The starting design is a nanobody (VHH) of 124 residues, modelled against a mostly helical surface of an HxlR-family DNA-binding transcriptional regulator from Anaerotignum lactatifermentans DSM 14214.

Target sequence: MNDMAYKKLPKCPVETTMLFLKNRDSIILLGYILLGVLEKCELIKMTAMSEKTYQKTLDTLLKNGLITCGRNVLPTELGKSFKPVILAMADWGEKYKTQQKN

Starting nanobody: QVQLQESGGGLVQAGESLRLSCAASGGAERLHTMGWFRQAPGKEREFVASISRDGKPLYAMDFVKGRFTISRDNSKNTLYLQMNSLKPEDTAVYYCAAGKSKSSSLGFWGFRYWGQGTQVTVSS

Here is the predicted structure of the unmutated complex.
């Protein structure tokens, strides 16, 4: 997502967040990194991503400043701060599913 | 309202074993996924293992070299981690975590409840 760093972001903060949320793979991969799965082989196994998809997704998270990659993949403070957003999404999704069963 | 309490940590010599326990209360019969995490000083918390209510375990690959075994007793709402052949690099605070969601494929949001941790120290 290097292009987002060079382009004018939406005025609305919700729309700014949506630019990231449109990429399902980014949310899934960040979720496992936030869980504390730190090694490439385990991340690929748990996400069920191809190596190509994994690398593309990893690069996106790197460009947006959400992770770092050294020996291990680690979340940044910005990446960790996305945690409440994902939790709110999960909470709302569970409520919706429960309502649909009725 | 779910509460998790770890026990069984301590100081041991390299090569020894410890068994960690985590007692769940406050509606614990509704928990689906339970797991262990650990955090060494100055490092990020890392996933160790989890186990579903039907007894299916998942291990982090570095730990599955045959040394650690996760298990649970649903009748006692208790989670266990048997740690054998301990090494100094296993030194960390070990945390119990759990959640009610069956969503095992979606990362950290399956772990909404957390204990306060138990210290494991392995001397060389």
């Amino acid at each position: 997502m290097n292009d987002m760093a060079y382009k004018k972001l939406p005025k609305c903060p919700v729309e700014t967040t949506m630019l990231f949320l449109k990429n399902r793979d980014s949310i899934i991969l960040l979720g496992y990194i936030l869980l504390g799965v730190l090694e490439k082989c385990e991340l690929i196994k748990m996400t069920a991503m191809s190596e190509k998809t994994y690398q593309k997704t990893l690069d996106t998270l790197l460009k947006n400043g959400l992770i770092t990659c050294g020996r291990n993949v680690l979340p940044t403070e910005l990446g960790k701060s996305f945690k409440p957003v994902i939790l709110a999404m999960a909470d709302w999704g569970e409520k919706y599913k429960t309502q649909q069963k009725n | 309202q779910v509460q998790l309490q770890e026990s069984g940590g301590g100081l041991v010599q390299a090569g020894e074993s410890l068994r960690l326990s985590c007692a769940a209360s406050g509606g614990a019969e509704r928990l689906h996924t339970m797991g262990w995490f650990r955090q060494a000083p100055g490092k990020e918390r890392e996933f160790v293992a989890s186990i579903s209510r039907d007894g299916k375990p998942l291990y982090a690959m570095d730990f599955v070299k045959g040394r650690f075994t996760i298990s649970r007793d649903n009748s006692k709402n208790t989670l266990y981690l048997q740690m054998n052949s301990l090494k100094p690099e296993d030194t960390a605070v070990y945390y119990c975590a759990a959640g009610k969601s069956k969503s095992s494929s979606l990362g950290f949001w399956g772990f909404r409840y957390w204990g306060q941790g138990t210290q494991v120290t392995v001397s060389s």

Residues are numbered sequentially along each chain, without an antibody numbering scheme. All structures and binding effects described here come from computation, not from experiment.

The binder's CDR3 loop lies across the target's helices, with F108, W109 and F111 against a largely nonpolar patch that includes target L35, I86 and L87, and R112 paired with target D91. The framework also takes part: binder F37 and F47 meet target L35, and binder E44 forms a salt bridge with target K80. Every mutation below is in the binder.

## Variant 1: position 112

Q: Binder R112 rests against target L87 and forms a salt bridge with D91. What follows from R to K at position 112?

A: The variant ranks far worse, and the model cannot place it reliably on the target. Lysine keeps the charge, so arginine's longer reach and branched hydrogen-bonding tip probably matter too.

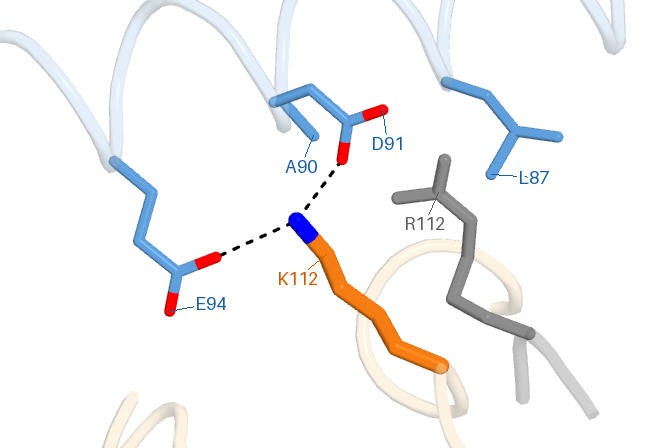
R to K at position 112 near target L87, A90, D91 and E94, with the old side chain gray, the new one orange and target residues blue. Throughout, dashed lines are the polar contacts of just the one model drawn; only those that persist from model to model count as bonds in the text.

## Variant 2: position 101

Q: In CDR3, S101 hydrogen-bonds to target E94. How does S to R at position 101 fare?

A: Predicted affinity falls. The arginine forms a salt bridge with target D91 in place of that bond. Binder F47 and L58 lose target M46, while Y59 gains it and M61 reaches target V37. Since binder R112 already pairs with D91, a second arginine may add too little to offset the rearrangement.

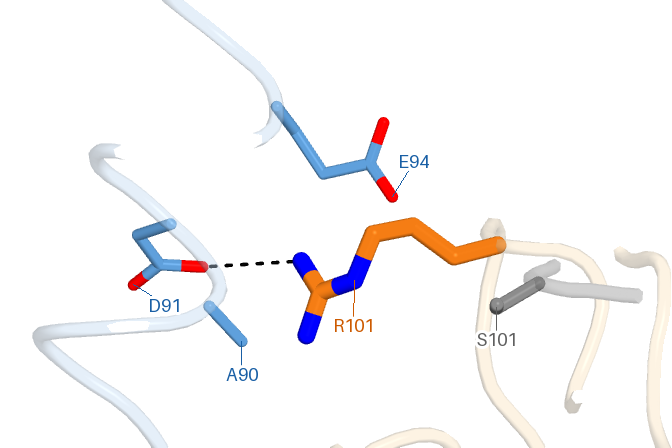
S to R at position 101, with target A90, D91 and E94.

## Variant 3: position 104

Q: S104, also in CDR3, only grazes target Y32. What does S to D at position 104 do?

A: It gives a poorer predicted binder. The aspartate finds no lasting partner, and the nanobody settles differently. Binder L58 and M61 gain contacts, but E44 loses both target L74 and its salt bridge with K80, which may explain the decline.

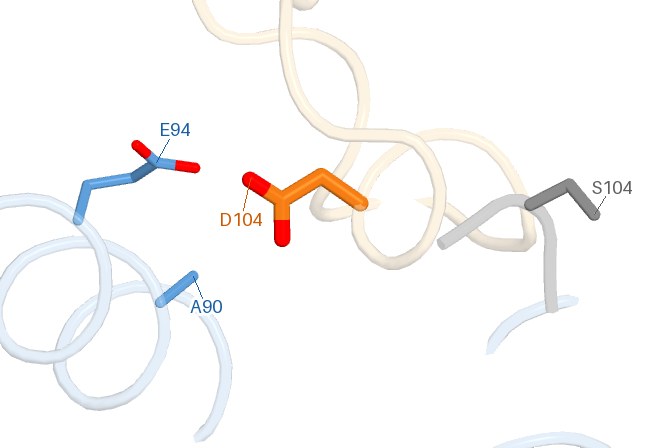
S to D at position 104, with the old binder laid onto the new pose, near target A90 and E94.

## Variant 4: position 111

Q: The ring of binder F111 lies against target L35. What happens with F to I at position 111?

A: The variant scores far below the starting design, with no trustworthy binding arrangement. Both residues are hydrophobic, so the broad, flat ring may be needed to cover L35 or support CDR3.

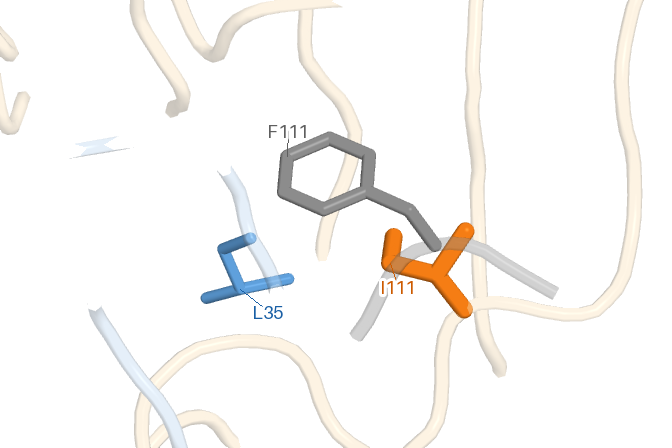
F to I at position 111, beside target L35.

## Variant 5: position 108

Q: Binder F108 touches target G31, L34, L35, K83, I86 and L87, and shares a backbone hydrogen bond with G31. What is the effect of F to P at position 108?

A: Predicted affinity rises, making this the best design so far. Proline touches only G31 and K83 and, lacking a backbone NH, cannot donate a hydrogen bond. Binder W109 gains target I28, while S105 loses its bond to target Y32. These contacts do not explain the gain; proline may stiffen the loop in a useful shape.

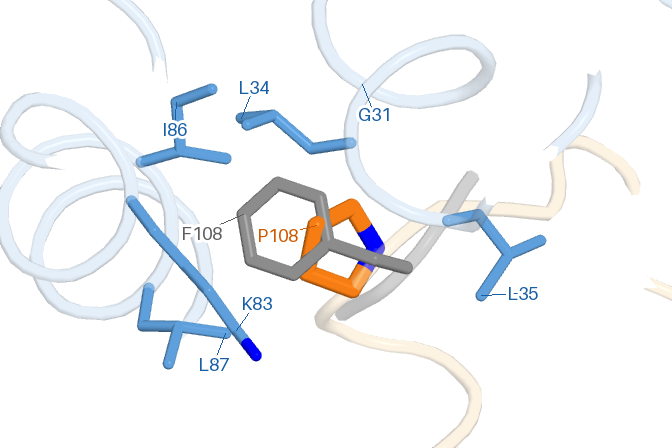
F to P at position 108, with target G31, L34, L35, K83, I86 and L87.

## Variant 6: position 109

Q: With P108 in place, binder W109 contacts target I28, I86 and A90. How does W to F at position 109 compare?

A: It ranks far worse. The smaller ring meets target I27, G31, K83 and I86, and backbone hydrogen bonds vanish between binder F47 and target G36 and between binder L106 and target Y32. In this version of the loop, tryptophan may help hold the wider interface in register.

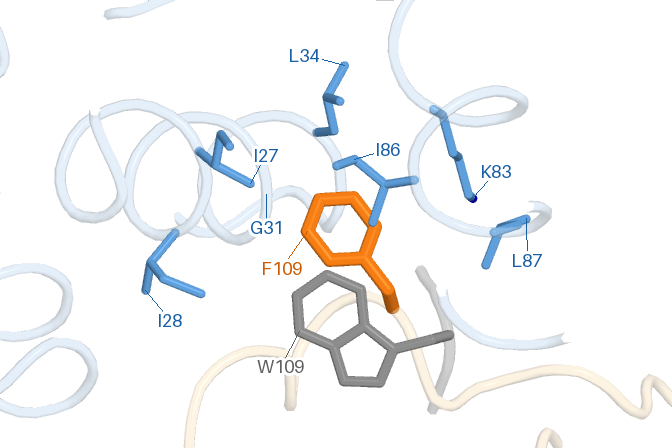
W to F at position 109, among target I27, I28, G31, K83 and I86.

## Variant 7: position 101

Q: In the best design so far, binder S101 only brushes target E94. What comes of S to E at position 101?

A: Predicted affinity decreases sharply, and the modelled placement becomes unreliable. Repulsion from target E94 and D91 is plausible. Arginine also lost ground here, so a small side chain may simply fit best.

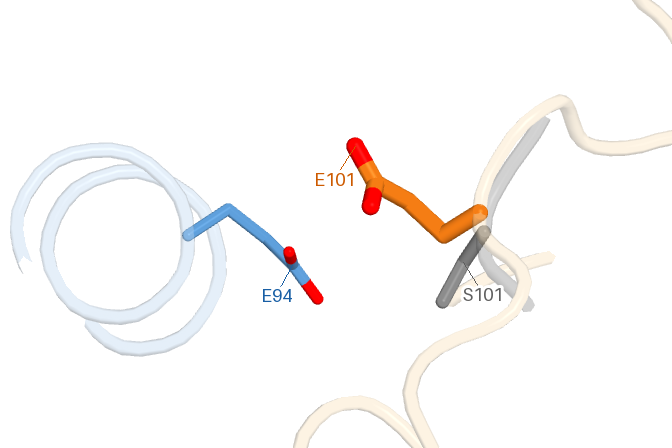
S to E at position 101, with the variant laid onto the earlier design's pose, near target E94.

## Variant 8: position 59

Q: Y59, in CDR2, makes only slight contact with target K45 and M46. Where does Y to F at position 59 lead?

A: The variant is a much poorer predicted binder, with no dependable fit to the target. Only a hydroxyl is removed, and the faint original contacts do not account for so large an effect.

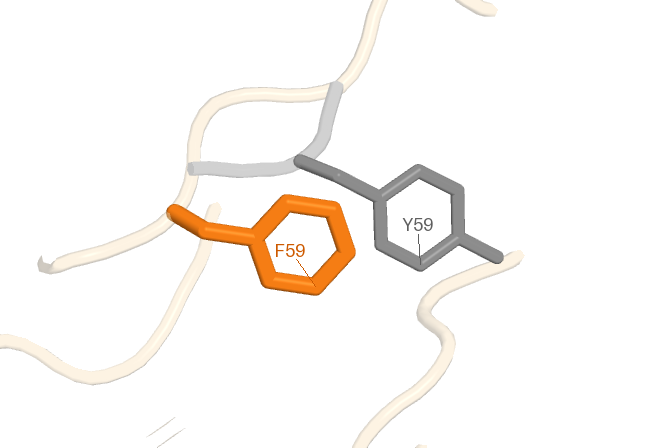
Y to F at position 59, with no target residue close enough to be drawn.

## Variant 9: position 107

Q: G107, in CDR3, lightly touches target G31 and L35. What does G to T at position 107 bring?

A: Predicted affinity falls steeply. Threonine skims target I28 and Y32, and its neighbours rearrange: binder L106 loses its packing against Y32, while P108 trades target K83 for Y32 and L35. The branched side chain may distort the turn.

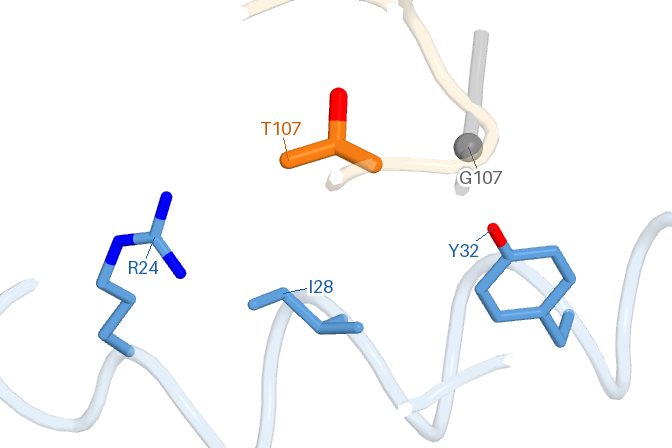
G to T at position 107, with the old binder laid onto the new pose, near target R24, I28 and Y32.

## Variant 10: position 107

Q: From the same glycine near target G31 and L35, how does G to Y at position 107 fare?

A: It scores far below the best design so far. Tyrosine makes no persistent target contact, binder P108 loses target K83, and W109 loses target I28. The ring seems to disturb the loop without adding anything.

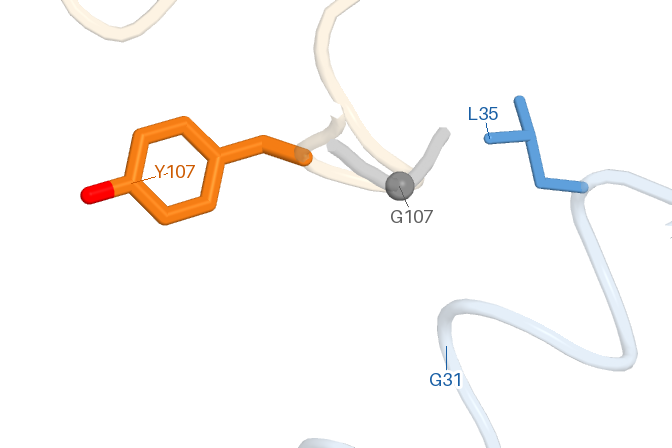
G to Y at position 107, with target G31 and L35.

## Variant 11: position 107

Q: Again replacing the glycine that skims target G31 and L35, what follows from G to D at position 107?

A: The variant ranks better and becomes the best design so far. Aspartate has no stable target partner, but the nanobody repositions. Binder Y59 now hydrogen-bonds to target E42 and contacts M46, and F47 gains target L35. Some contacts go, including binder L58 with M46 and, as with tyrosine, P108 with K83 and W109 with I28.

The benefit appears indirect. Aspartate often suits tight turns and may favor a loop shape that threonine and tyrosine do not.

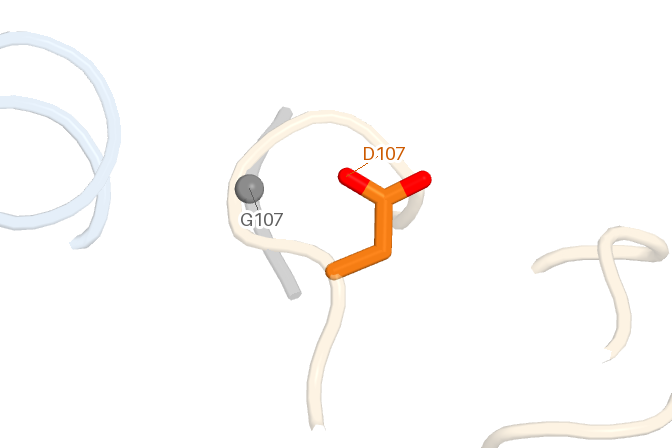
G to D at position 107, with the old binder laid onto the new pose and no target residue close enough to be drawn.

## Variant 12: position 109

Q: With D107 and P108 carried forward, binder W109 contacts target I27, L30, G31, L34, K83 and I86, and hydrogen-bonds to the I27 backbone. What does W to F at position 109 do in this setting?

A: Predicted affinity is about unchanged, and tryptophan stays. Phenylalanine keeps I27, G31 and I86 but loses the other contacts and the hydrogen bond. The same mutation was very costly before D107, suggesting that the repositioned binder depends less on the larger ring.

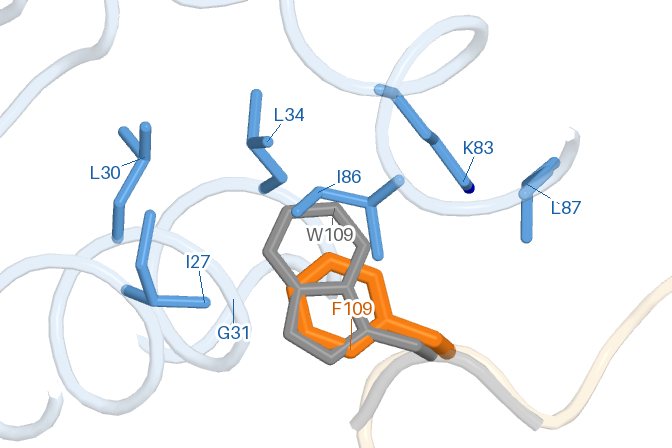
W to F at position 109, among target I27, L30, G31, L34, K83 and I86.

## Variant 13: position 112

Q: Binder R112 still meets target L87 and pairs with D91. How does R to Q at position 112 compare?

A: Predicted affinity decreases. Glutamine holds no consistent contact with the target. It is polar but shorter and uncharged, which probably costs it both partners.

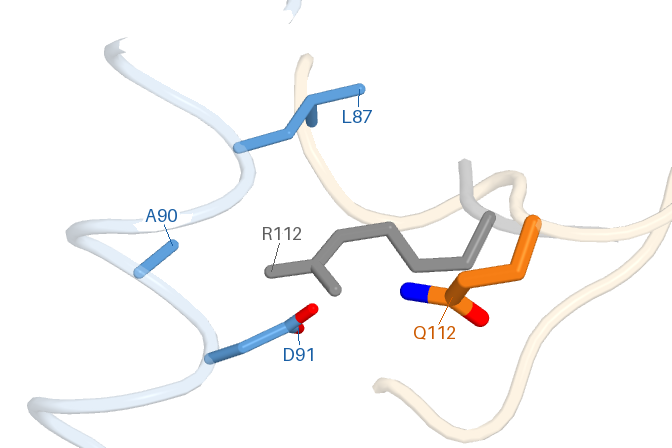
R to Q at position 112, with target L87, A90 and D91.

## Variant 14: position 59

Q: Binder Y59 now hydrogen-bonds to target E42 and leans on M46. What happens with Y to D at position 59?

A: The variant ranks worse. Aspartate keeps the M46 contact but loses the hydrogen bond. Its short, negative side chain is probably a poor partner for the acidic E42.

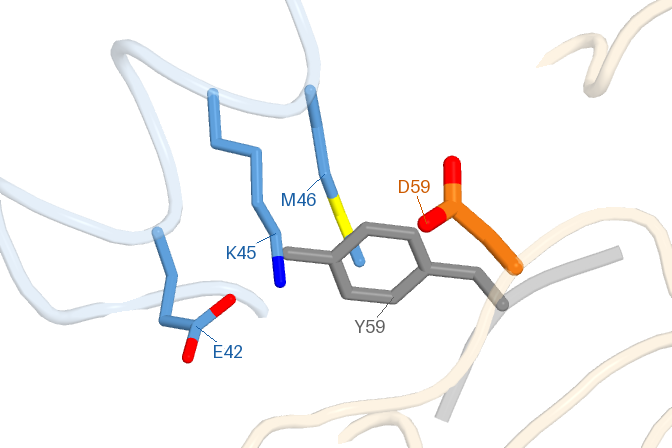
Y to D at position 59, with target E42, K45 and M46.

## Variant 15: position 59

Q: Starting from that tyrosine, with its links to target E42 and M46, what is the effect of Y to R at position 59?

A: The result is a poorer predicted binder. Arginine forms a salt bridge with E42 and retains M46, but sits near the positive target K45, and binder D62 loses a backbone hydrogen bond to E42. Those costs may outweigh the new charge pair.

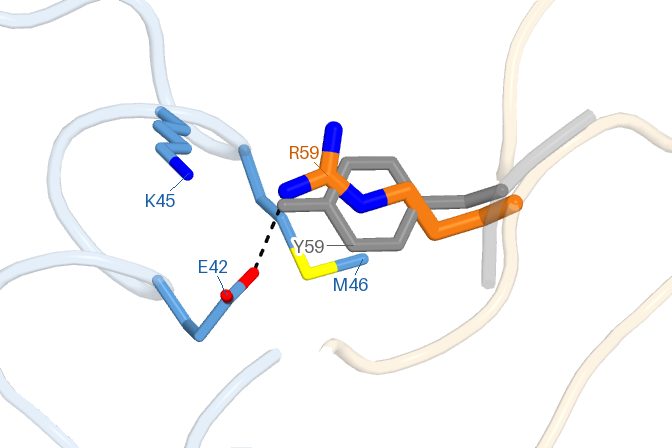
Y to R at position 59, with target E42, K45 and M46.

## Variant 16: position 112

Q: Binder R112 offers its long stem to target L87 and its charge to D91. What comes of R to M at position 112?

A: It scores below the best design so far. Methionine hardly reaches L87 and cannot form the salt bridge. Binder L106 gains target L35, while W109 loses target L30. Taken with lysine and glutamine, this suggests the site needs arginine's shape and charge together.

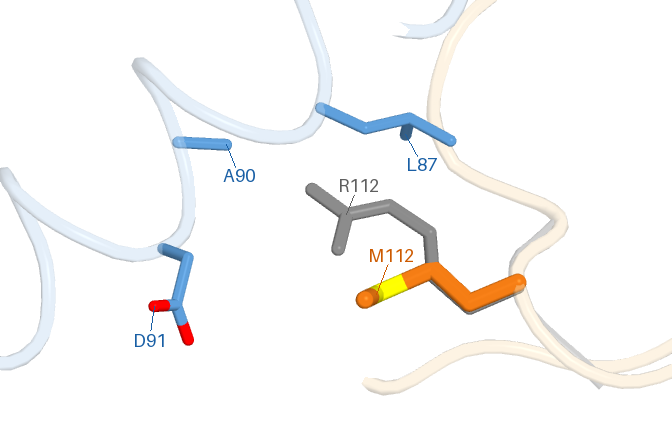
R to M at position 112, with target L87, A90 and D91.

## Variant 17: position 59

Q: Binder Y59 bridges polar E42 and nonpolar M46 on the target. How does Y to L at position 59 fare?

A: Predicted affinity falls a long way. Leucine keeps M46 but cannot hydrogen-bond to E42. Binder M61 also loses target V37, and D62 its backbone bond to E42. Of the residues tried here, only tyrosine combines a ring with a neutral polar tip, which may be why it leads.

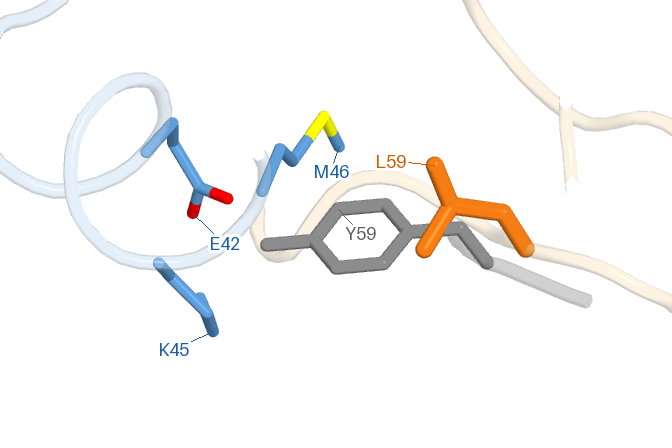
Y to L at position 59, with target E42, K45 and M46.

## Variant 18: position 108

Q: Binder P108 now sits against target G31 and Y32. What does P to W at position 108 do?

A: The variant ranks far worse, and the model finds no convincing way to seat it. Tryptophan removes proline's backbone constraint and is bulkier than even the original phenylalanine, so it may crowd the target helix.

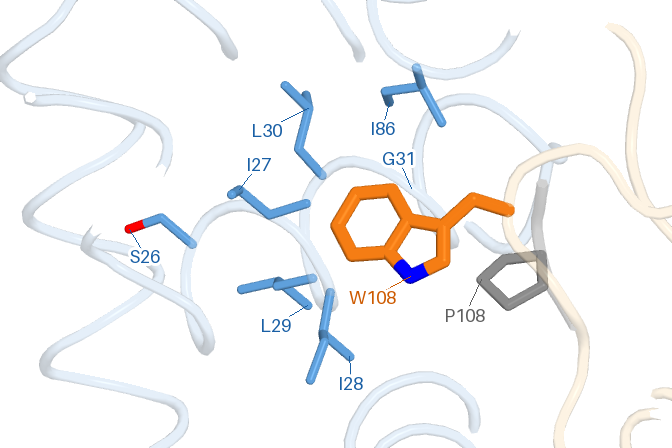
P to W at position 108, near target I27, I28, L30, G31 and I86.

## The resulting design

The best design overall carries two mutations, F to P at position 108 and G to D at position 107. It is a far better predicted binder than the start, though confidence in its modelled interface is only moderate.

Final nanobody: QVQLQESGGGLVQAGESLRLSCAASGGAERLHTMGWFRQAPGKEREFVASISRDGKPLYAMDFVKGRFTISRDNSKNTLYLQMNSLKPEDTAVYYCAAGKSKSSSLDPWGFRYWGQGTQVTVSS

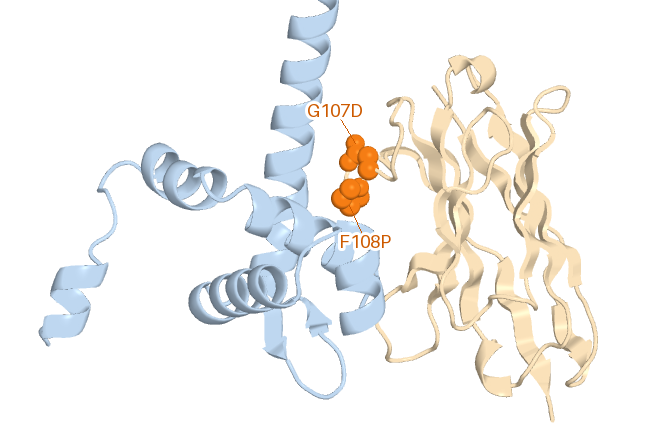
The whole final complex, with the target pale blue, the binder pale orange and the side chains that differ from the start as orange spheres.

## What this target wants

The predictions favor aromatic rings on the target's hydrophobic surface. Binder F111 covers target L35 alongside framework F37 and F47, and tryptophan at 109 lies among target I27, L30, L34 and I86, although phenylalanine does about as well once D107 is present.

At the edges, they favor residues that combine packing with a polar bond: arginine at 112 for target L87 and D91, and tyrosine at 59 for target M46 and E42. Framework salt bridges from E44 to target K80 and from D62 to target K45 complete the modelled interface, though neither position was varied.

Within CDR3, the predictions favor aspartate at 107 and proline at 108, probably for the shape they give the loop. They disfavor threonine or tyrosine at 107, tryptophan at 108, isoleucine at 111, long charged residues at 101, aspartate at 104, and every replacement tried at 59 and 112. Neither an extra salt bridge nor a longer list of contacts is enough to ensure a better predicted binder.